Nanobody substitutions against the antitoxin YdaS

The starting design is a 122-residue nanobody (VHH) that has no well-defined position on its target, the bacterial antitoxin YdaS from an uncultured Caudovirales phage. All structures and binding effects here are computed, and none is measured.

Target, possibly one domain of the protein: MSMPKREFVSPAQAVIEAFGTNAEVARIISVSKSTITRWGYDKANKGTDGRVPQKYWPTLLDAARKRKIKLNVRDLAGL

Starting nanobody: QVQLVESGGGLVQAGGSLRLSCAASGSISRIFLNGWYRQAPGKQRELVAVIVDSDEKFYADSVEGRSTISSDNAKNTVYLQLSSLKPEDTAVYYCNALVATSPTRLNFSEYWGQGTQVTVSS

A model of the two together, with the target as the first chain:
Amino acid sequence: MSMPKREFVSPAQAVIEAFGTNAEVARIISVSKSTITRWGYDKANKGTDGRVPQKYWPTLLDAARKRKIKLNVRDLAGL
Amino acid sequence: QVQLVESGGGLVQAGGSLRLSCAASGSISRIFLNGWYRQAPGKQRELVAVIVDSDEKFYADSVEGRSTISSDNAKNTVYLQLSSLKPEDTAVYYCNALVATSPTRLNFSEYWGQGTQVTVSS
Repeated sequence: MSMPKREFVSPAQAVIEAFGTNAEVARIISVSKSTITRWGYDKANKGTDGRVPQKYWPTLLDAARKRKIKLNVRDLAGL
Repeated sequence: QVQLVESGGGLVQAGGSLRLSCAASGSISRIFLNGWYRQAPGKQRELVAVIVDSDEKFYADSVEGRSTISSDNAKNTVYLQLSSLKPEDTAVYYCNALVATSPTRLNFSEYWGQGTQVTVSS
């Protein structure tokens, strides 16, 4: 069993923290705020277990670069 | 329409090396990223490596220092070089890509290959 190396922050949470709010993330990728909230849910509740669907990665990374916010593929992939 | 085809898998002894290839074909305007994932029997698929815009590279801790992802843009092909292989690296390896098929709108879709088996014997 590997030792925990850091606080447990999911990719979804990292994105929300980078942009400030669920509402702002939703605006950036043109989805409902509830879609962002569901990223924190398990699959049985139409969530993604904290993962950010790859289809949104290009838009999120572009927005971060334009705003000079530190967010990269490692954060999105949970690496 | 995009197809990804992996190759280069096989049986190798522990300590050995393999180079996996993933060739993309079809209506490709831009490849935003390529990823390599693996799935061992009874386990969930896990990310191994990612290359973004054929440039920035990211690796899972389990393969850091023992793998290299690279790309050949002219051939729309990405490679994963695995070295110092261990029995725990035994898995089916899948490549994926986020690809834009339209030159006028950069709408990216996720594509997956069929997988290539890597078996590392002790």

Numbering runs sequentially along each chain, without an antibody scheme. Each candidate is compared with the parent sequence, the best design up to that point.

1. Our model suggests that F32→W, V52→I and N96→Y together hinder recognition of the target. They enlarge one side chain in each of the three CDRs, but the nanobody still finds no reliable orientation, so there are no contacts to explain the decline. The starting design remains the parent sequence.

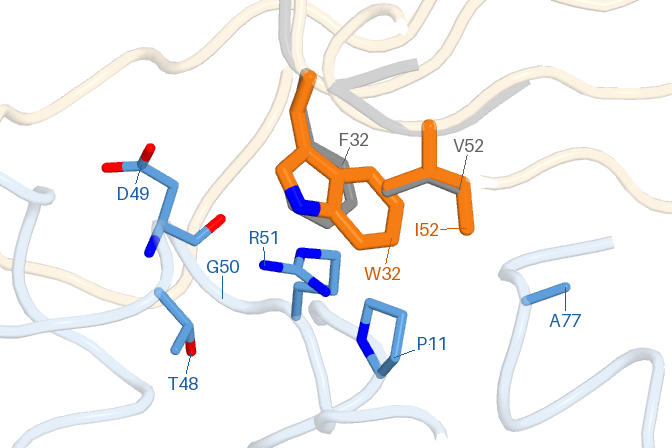
F32→W and V52→I, superposed near target P11, T48, D49, G50, R51 and A77, with old side chains gray, new ones orange and target residues blue. The close-ups each come from a single predicted structure, whose polar contacts are dashed; some don't hold up in repeat predictions, and the text doesn't count them.

2. Assuming the binder acquires F58→A, F108→Y and S109→K, the complex is predicted to be more stable. A defined interface appears, with A58 in CDR2 against target R74 and Y108 in CDR3 against target P58, while K109 makes no lasting contact. Alanine may let CDR2 approach more closely than phenylalanine allows, and aromatic rings pair well with proline, but the contributions cannot be separated. All three are carried forward.

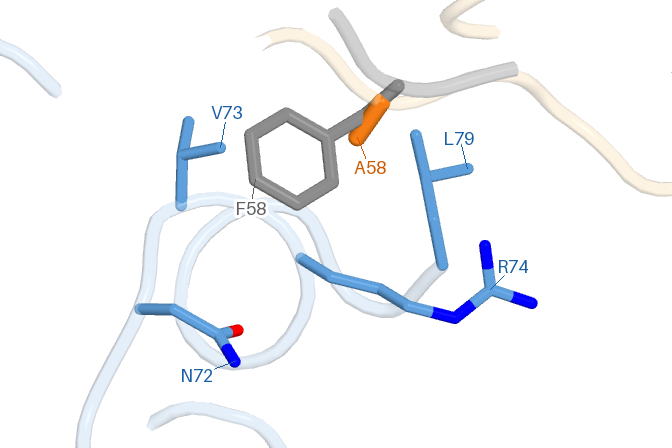
F58→A with target N72, V73, R74 and L79.

3. Let's talk about Y59→N and L98→V. The pair leaves predicted binding about the same. In CDR3, valine meets target Q54 and P58 as leucine does. In CDR2, position 59 loses its backbone hydrogen bond to target R74 and only grazes R74 and L79, and binder D61 loses its salt bridge to the same arginine. Those losses cost surprisingly little, but the parent sequence stays.

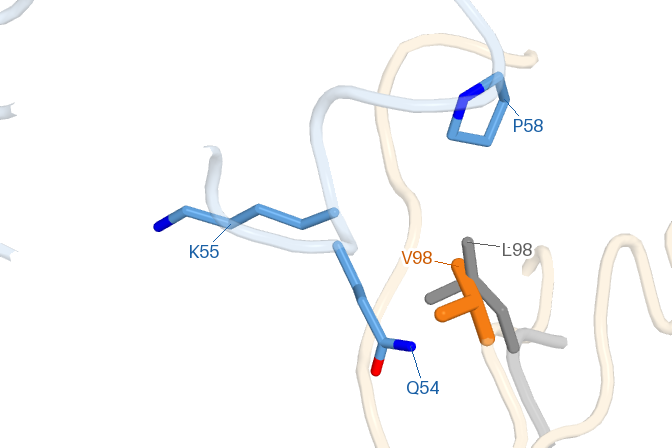
L98→V with target Q54, K55 and P58.

4. Introduced into the binder, L33→I, V52→W, L106→P and Y108→F give a severely compromised predicted affinity, and the defined binding mode disappears. In the parent sequence, L33 in CDR1 rests on target Q54 and W57, V52 in CDR2 on target V73, and Y108 on target P58; L106 has no steady partner. Tryptophan may be too large for the valine's place, though three of the substitutions alter contact residues and any could contribute. None is kept.

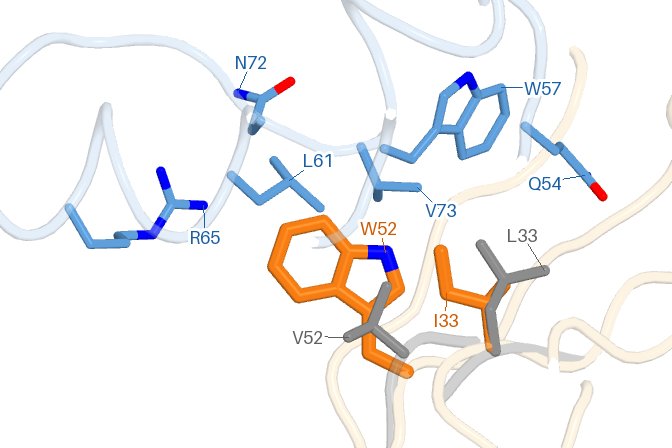
V52→W and L33→I, superposed near target Q54, W57, L61, R65, N72 and V73.

5. After L33→T, D55→S, E56→Y and Y108→F, the binder is expected to bind far more loosely, and it has no settled orientation. Binder D55 has no regular partner, but its CDR2 neighbor E56 forms a salt bridge with target R65, hydrogen-bonds to the backbone of target V73 and lies against that valine. Tyrosine cannot supply the charge, and threonine offers target W57 less nonpolar surface than leucine. Either could matter, and the candidate is dropped.

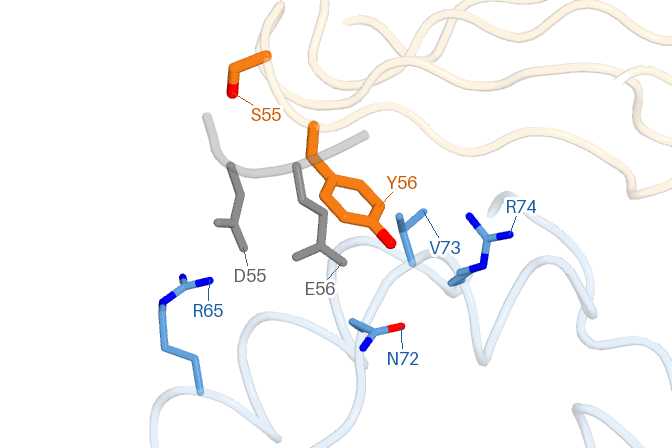
E56→Y and D55→S with target R65, N72, V73 and R74.

6. Our model suggests that L98→I has little effect on recognition of the target. Isoleucine keeps the contacts with target Q54 and P58, although binder Y59 loses its backbone hydrogen bond to target R74. Taken with the earlier valine, this suggests that position 98 accepts various branched aliphatic side chains. Leucine stays.

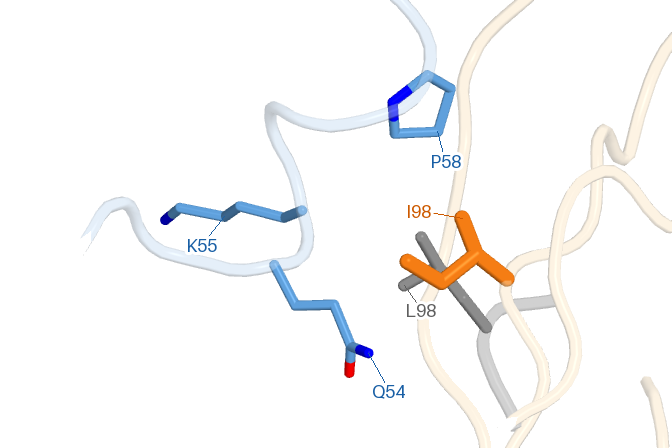
L98→I with target Q54, K55 and P58.

7. Assuming the binder acquires F32→L, L33→G and Y59→T, the modelled complex is much less stable and loses its defined geometry. In the parent sequence, F32 covers target P58 and L61 while L33 covers target Q54 and W57, so CDR1 supplies a largely hydrophobic patch. Shrinking one side chain and deleting the other plausibly dismantles it. Position 59, whose backbone bonds to target R74, changes too, so the cause is uncertain. The parent sequence stands.

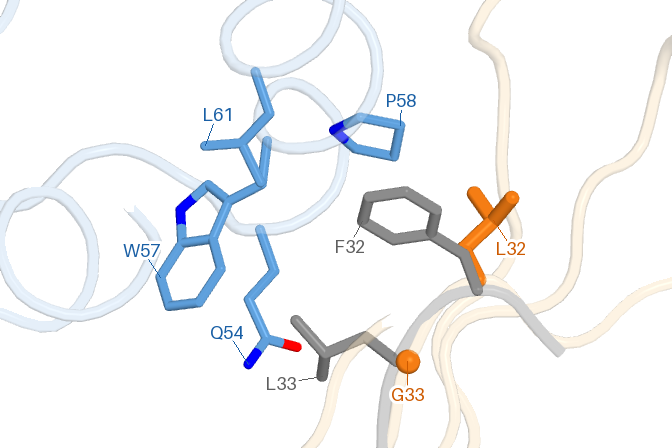
F32→L and L33→G, superposed near target Q54, W57, P58 and L61.

8. Let's talk about F32→W and L106→P. Together they are predicted to help binding. Tryptophan keeps the phenylalanine's contacts with target P58 and L61 and also reaches target W57, so its broader ring seems to suit this nonpolar helical surface. Position 106 makes no steady contact before or after, though proline might stiffen CDR3. W32 also occurs in the first candidate, with different companions and no defined interface, so its value may depend on context. Both substitutions enter the parent sequence.

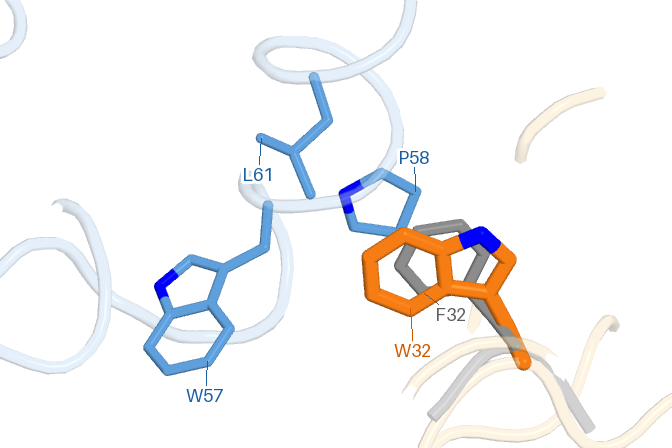
F32→W with target W57, P58 and L61.

9. Introduced into the binder, I28→T, K57→I and N107→E give a computed affinity that is essentially conserved. Position 28 in CDR1 and position 107 in CDR3 stay clear of the target, and position 57 in CDR2 only brushes target V73 as either lysine or isoleucine. These sites seem too peripheral for the altered chemistry to register, and nothing is adopted.

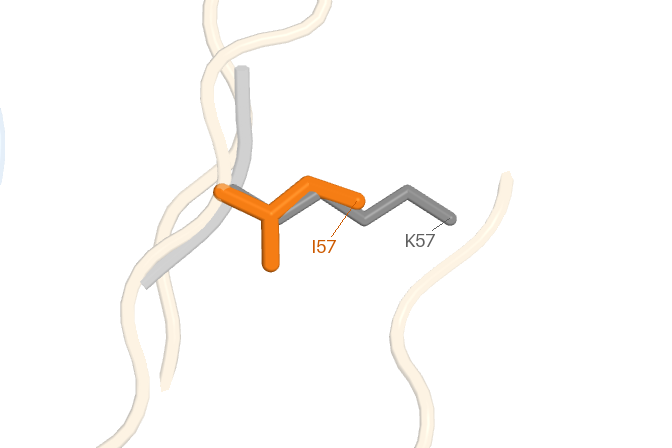
K57→I, with no target residue near enough to draw.

10. After L33→Q, E56→I, Y59→L and N96→Q, the binder is predicted to bind much more loosely, with no reliable placement. Glutamine puts a polar group where L33 meets target W57, and isoleucine cannot make the side-chain hydrogen bond from E56 to the backbone of target V73. In CDR3, lengthening N96 may misplace the amide that bonds to target Q54. Y59 only skims target R74 and L79 in this parent sequence. With several plausible causes, the whole set is discarded.

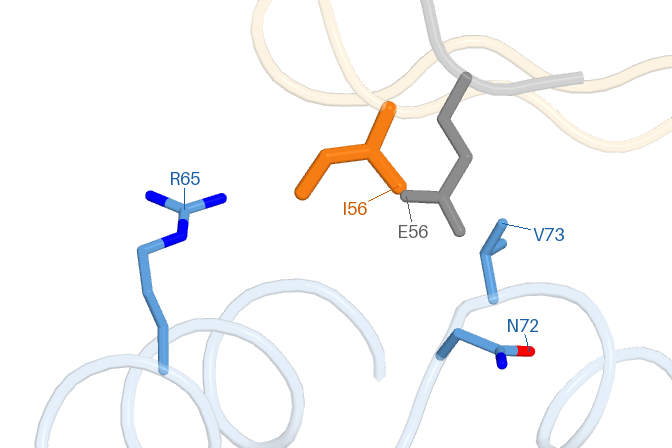
E56→I with target R65, N72 and V73.

11. Our model suggests that Y59→W, P106→F and Y108→F hinder recognition of the target. The interface survives: W59 still skims target R74 and L79, and F108 still lies on target P58. F106 even gains a contact with target D62, as binder L98 does with target Q54. A nonpolar ring is a poor partner for aspartate, and losing the proline or the tyrosine hydroxyl may also cost something, but the contacts do not settle it. The parent sequence is retained.

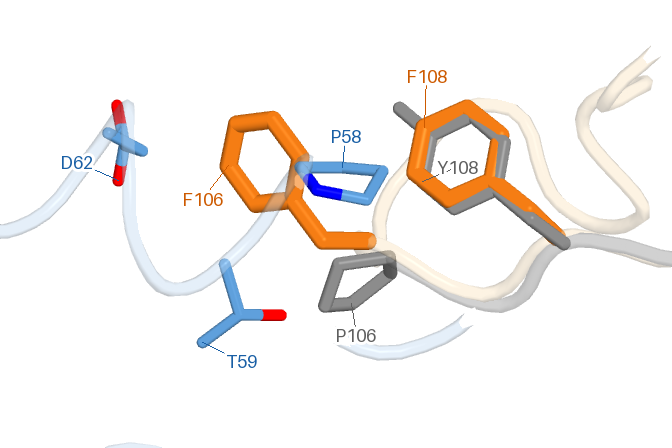
P106→F and Y108→F with target P58, T59 and D62.

12. Assuming the binder acquires R30→N and N34→T, the complex is expected to be about as stable as before. Neither CDR1 position engages the target in either form, which probably explains why losing a positive charge matters so little. Binder L98 picks up target Q54 without evident benefit, and the pair is not carried forward.

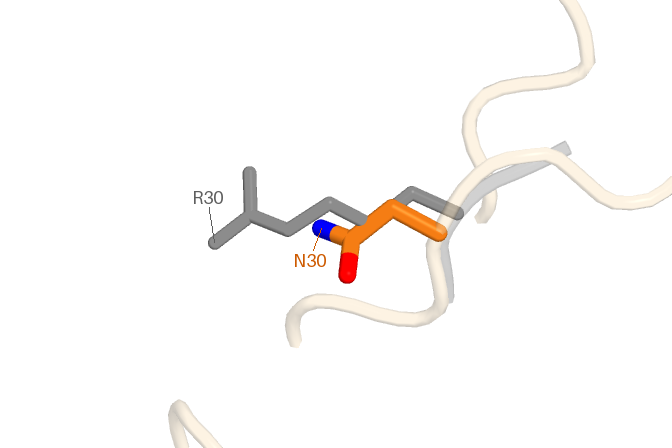
R30→N, with no target residue near enough to draw.

13. Let's talk about E110→D. In the prediction, it helps binding. Glutamate at this CDR3 position makes only a glancing contact with target Q54, whereas aspartate forms a hydrogen bond, and binder L98 also settles against that glutamine. The charge is unchanged, so the shorter side chain probably just positions its carboxylate better. As the only substitution, it can be credited with the gain, and it joins the parent sequence.

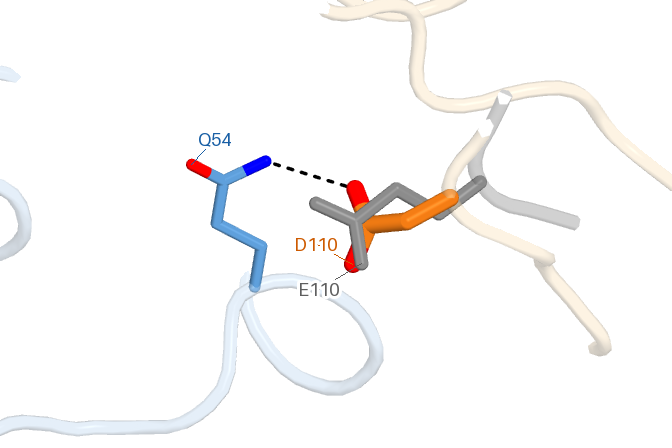
E110→D with target Q54.

14. Introduced into the binder, S54→D leaves the predicted affinity about the same. Neither serine nor aspartate at this CDR2 position holds a contact with the target, so the added charge appears to have no partner. Serine stays.

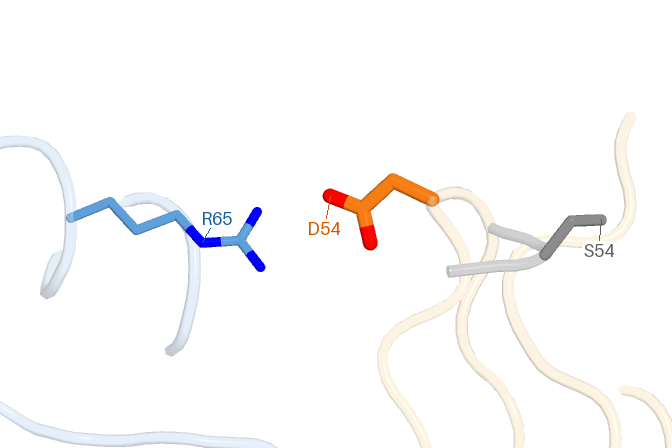
S54→D, superposed near target R65.

15. After L33→F, D55→G, A58→H and D110→N, the modelled binder binds far more loosely and has no consistent orientation. Larger rings replace L33 against target W57 and A58 against target R74, and either could crowd the interface. Asparagine can still form hydrogen bonds but lacks the charge D110 brings to target Q54, while position 55 has no steady contact to lose. No single cause is isolated, and none of the four is kept.

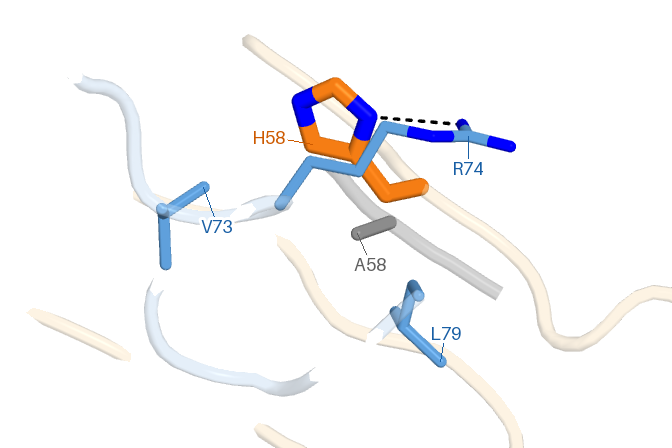
A58→H with target V73, R74 and L79.

16. Our model suggests that N34→T, D55→G, A100→R and N107→E together enhance recognition of the target. None of these positions contacts it steadily before or after, but binder Y108 now reaches target K55. The effect may be indirect, through loop shape, and the contacts cannot tell us which substitution is responsible. All four are carried forward.

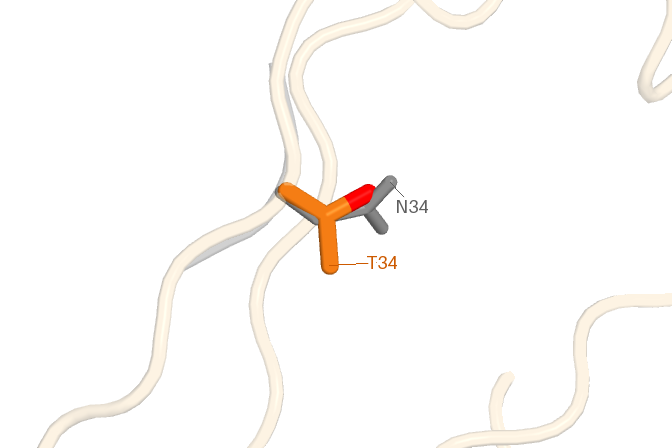
N34→T, with no target residue near enough to draw.

17. Assuming the binder acquires S54→D in this new parent sequence, the computed complex is about as stable as before. Position 54 now lies just within reach of target R65, yet aspartate only grazes it, as serine does. A nearby opposite charge does not guarantee a salt bridge, and serine is retained.

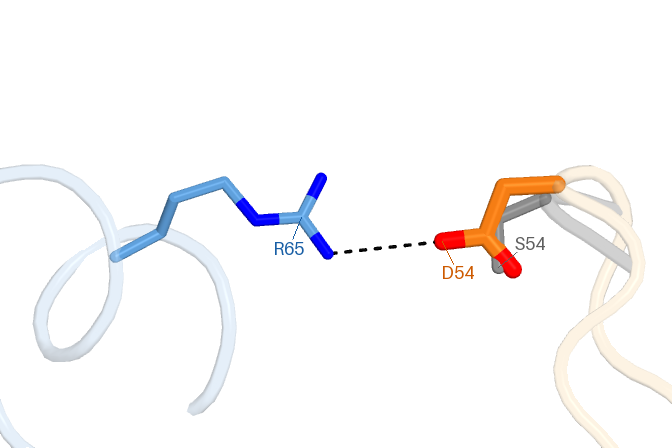
S54→D with target R65.

The best design is candidate 16, which has a well-defined modelled interface and is predicted to bind far better than the start. It carries F32→W, N34→T, D55→G, F58→A, A100→R, L106→P, N107→E, F108→Y, S109→K and E110→D.

Final nanobody: QVQLVESGGGLVQAGGSLRLSCAASGSISRIWLTGWYRQAPGKQRELVAVIVDSGEKAYADSVEGRSTISSDNAKNTVYLQLSSLKPEDTAVYYCNALVRTSPTRPEYKDYWGQGTQVTVSS

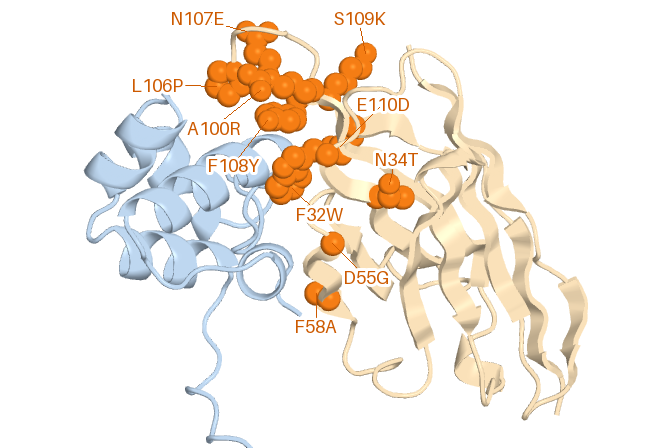
The whole final complex, with the target pale blue, the binder pale orange and side chains that differ from the start as orange spheres.

On this target, the predictions favor hydrophobic cover over the helix bearing W57, P58 and L61. The binder supplies it with a broad aromatic at 32, leucine at 33, a branched aliphatic at 98 and tyrosine at 108. Target Q54 takes hydrogen-bonding partners: framework Y37, N96 and D110, where aspartate does better than glutamate.

Around target V73, R74, A77 and L79, the favored binder residues are aliphatic: L47, V50, V52 and a small A58. Acidic side chains meet the arginines, with binder E56 pairing with target R65 and framework D61 and E64 with target R74, which also bonds to the backbone of binder Y59.

The predictions argue for caution in replacing binder L33, removing the carboxylate at 56, or putting large rings at 52, 58 or 106. Every candidate with such a substitution fares worse, although each carries other substitutions as well.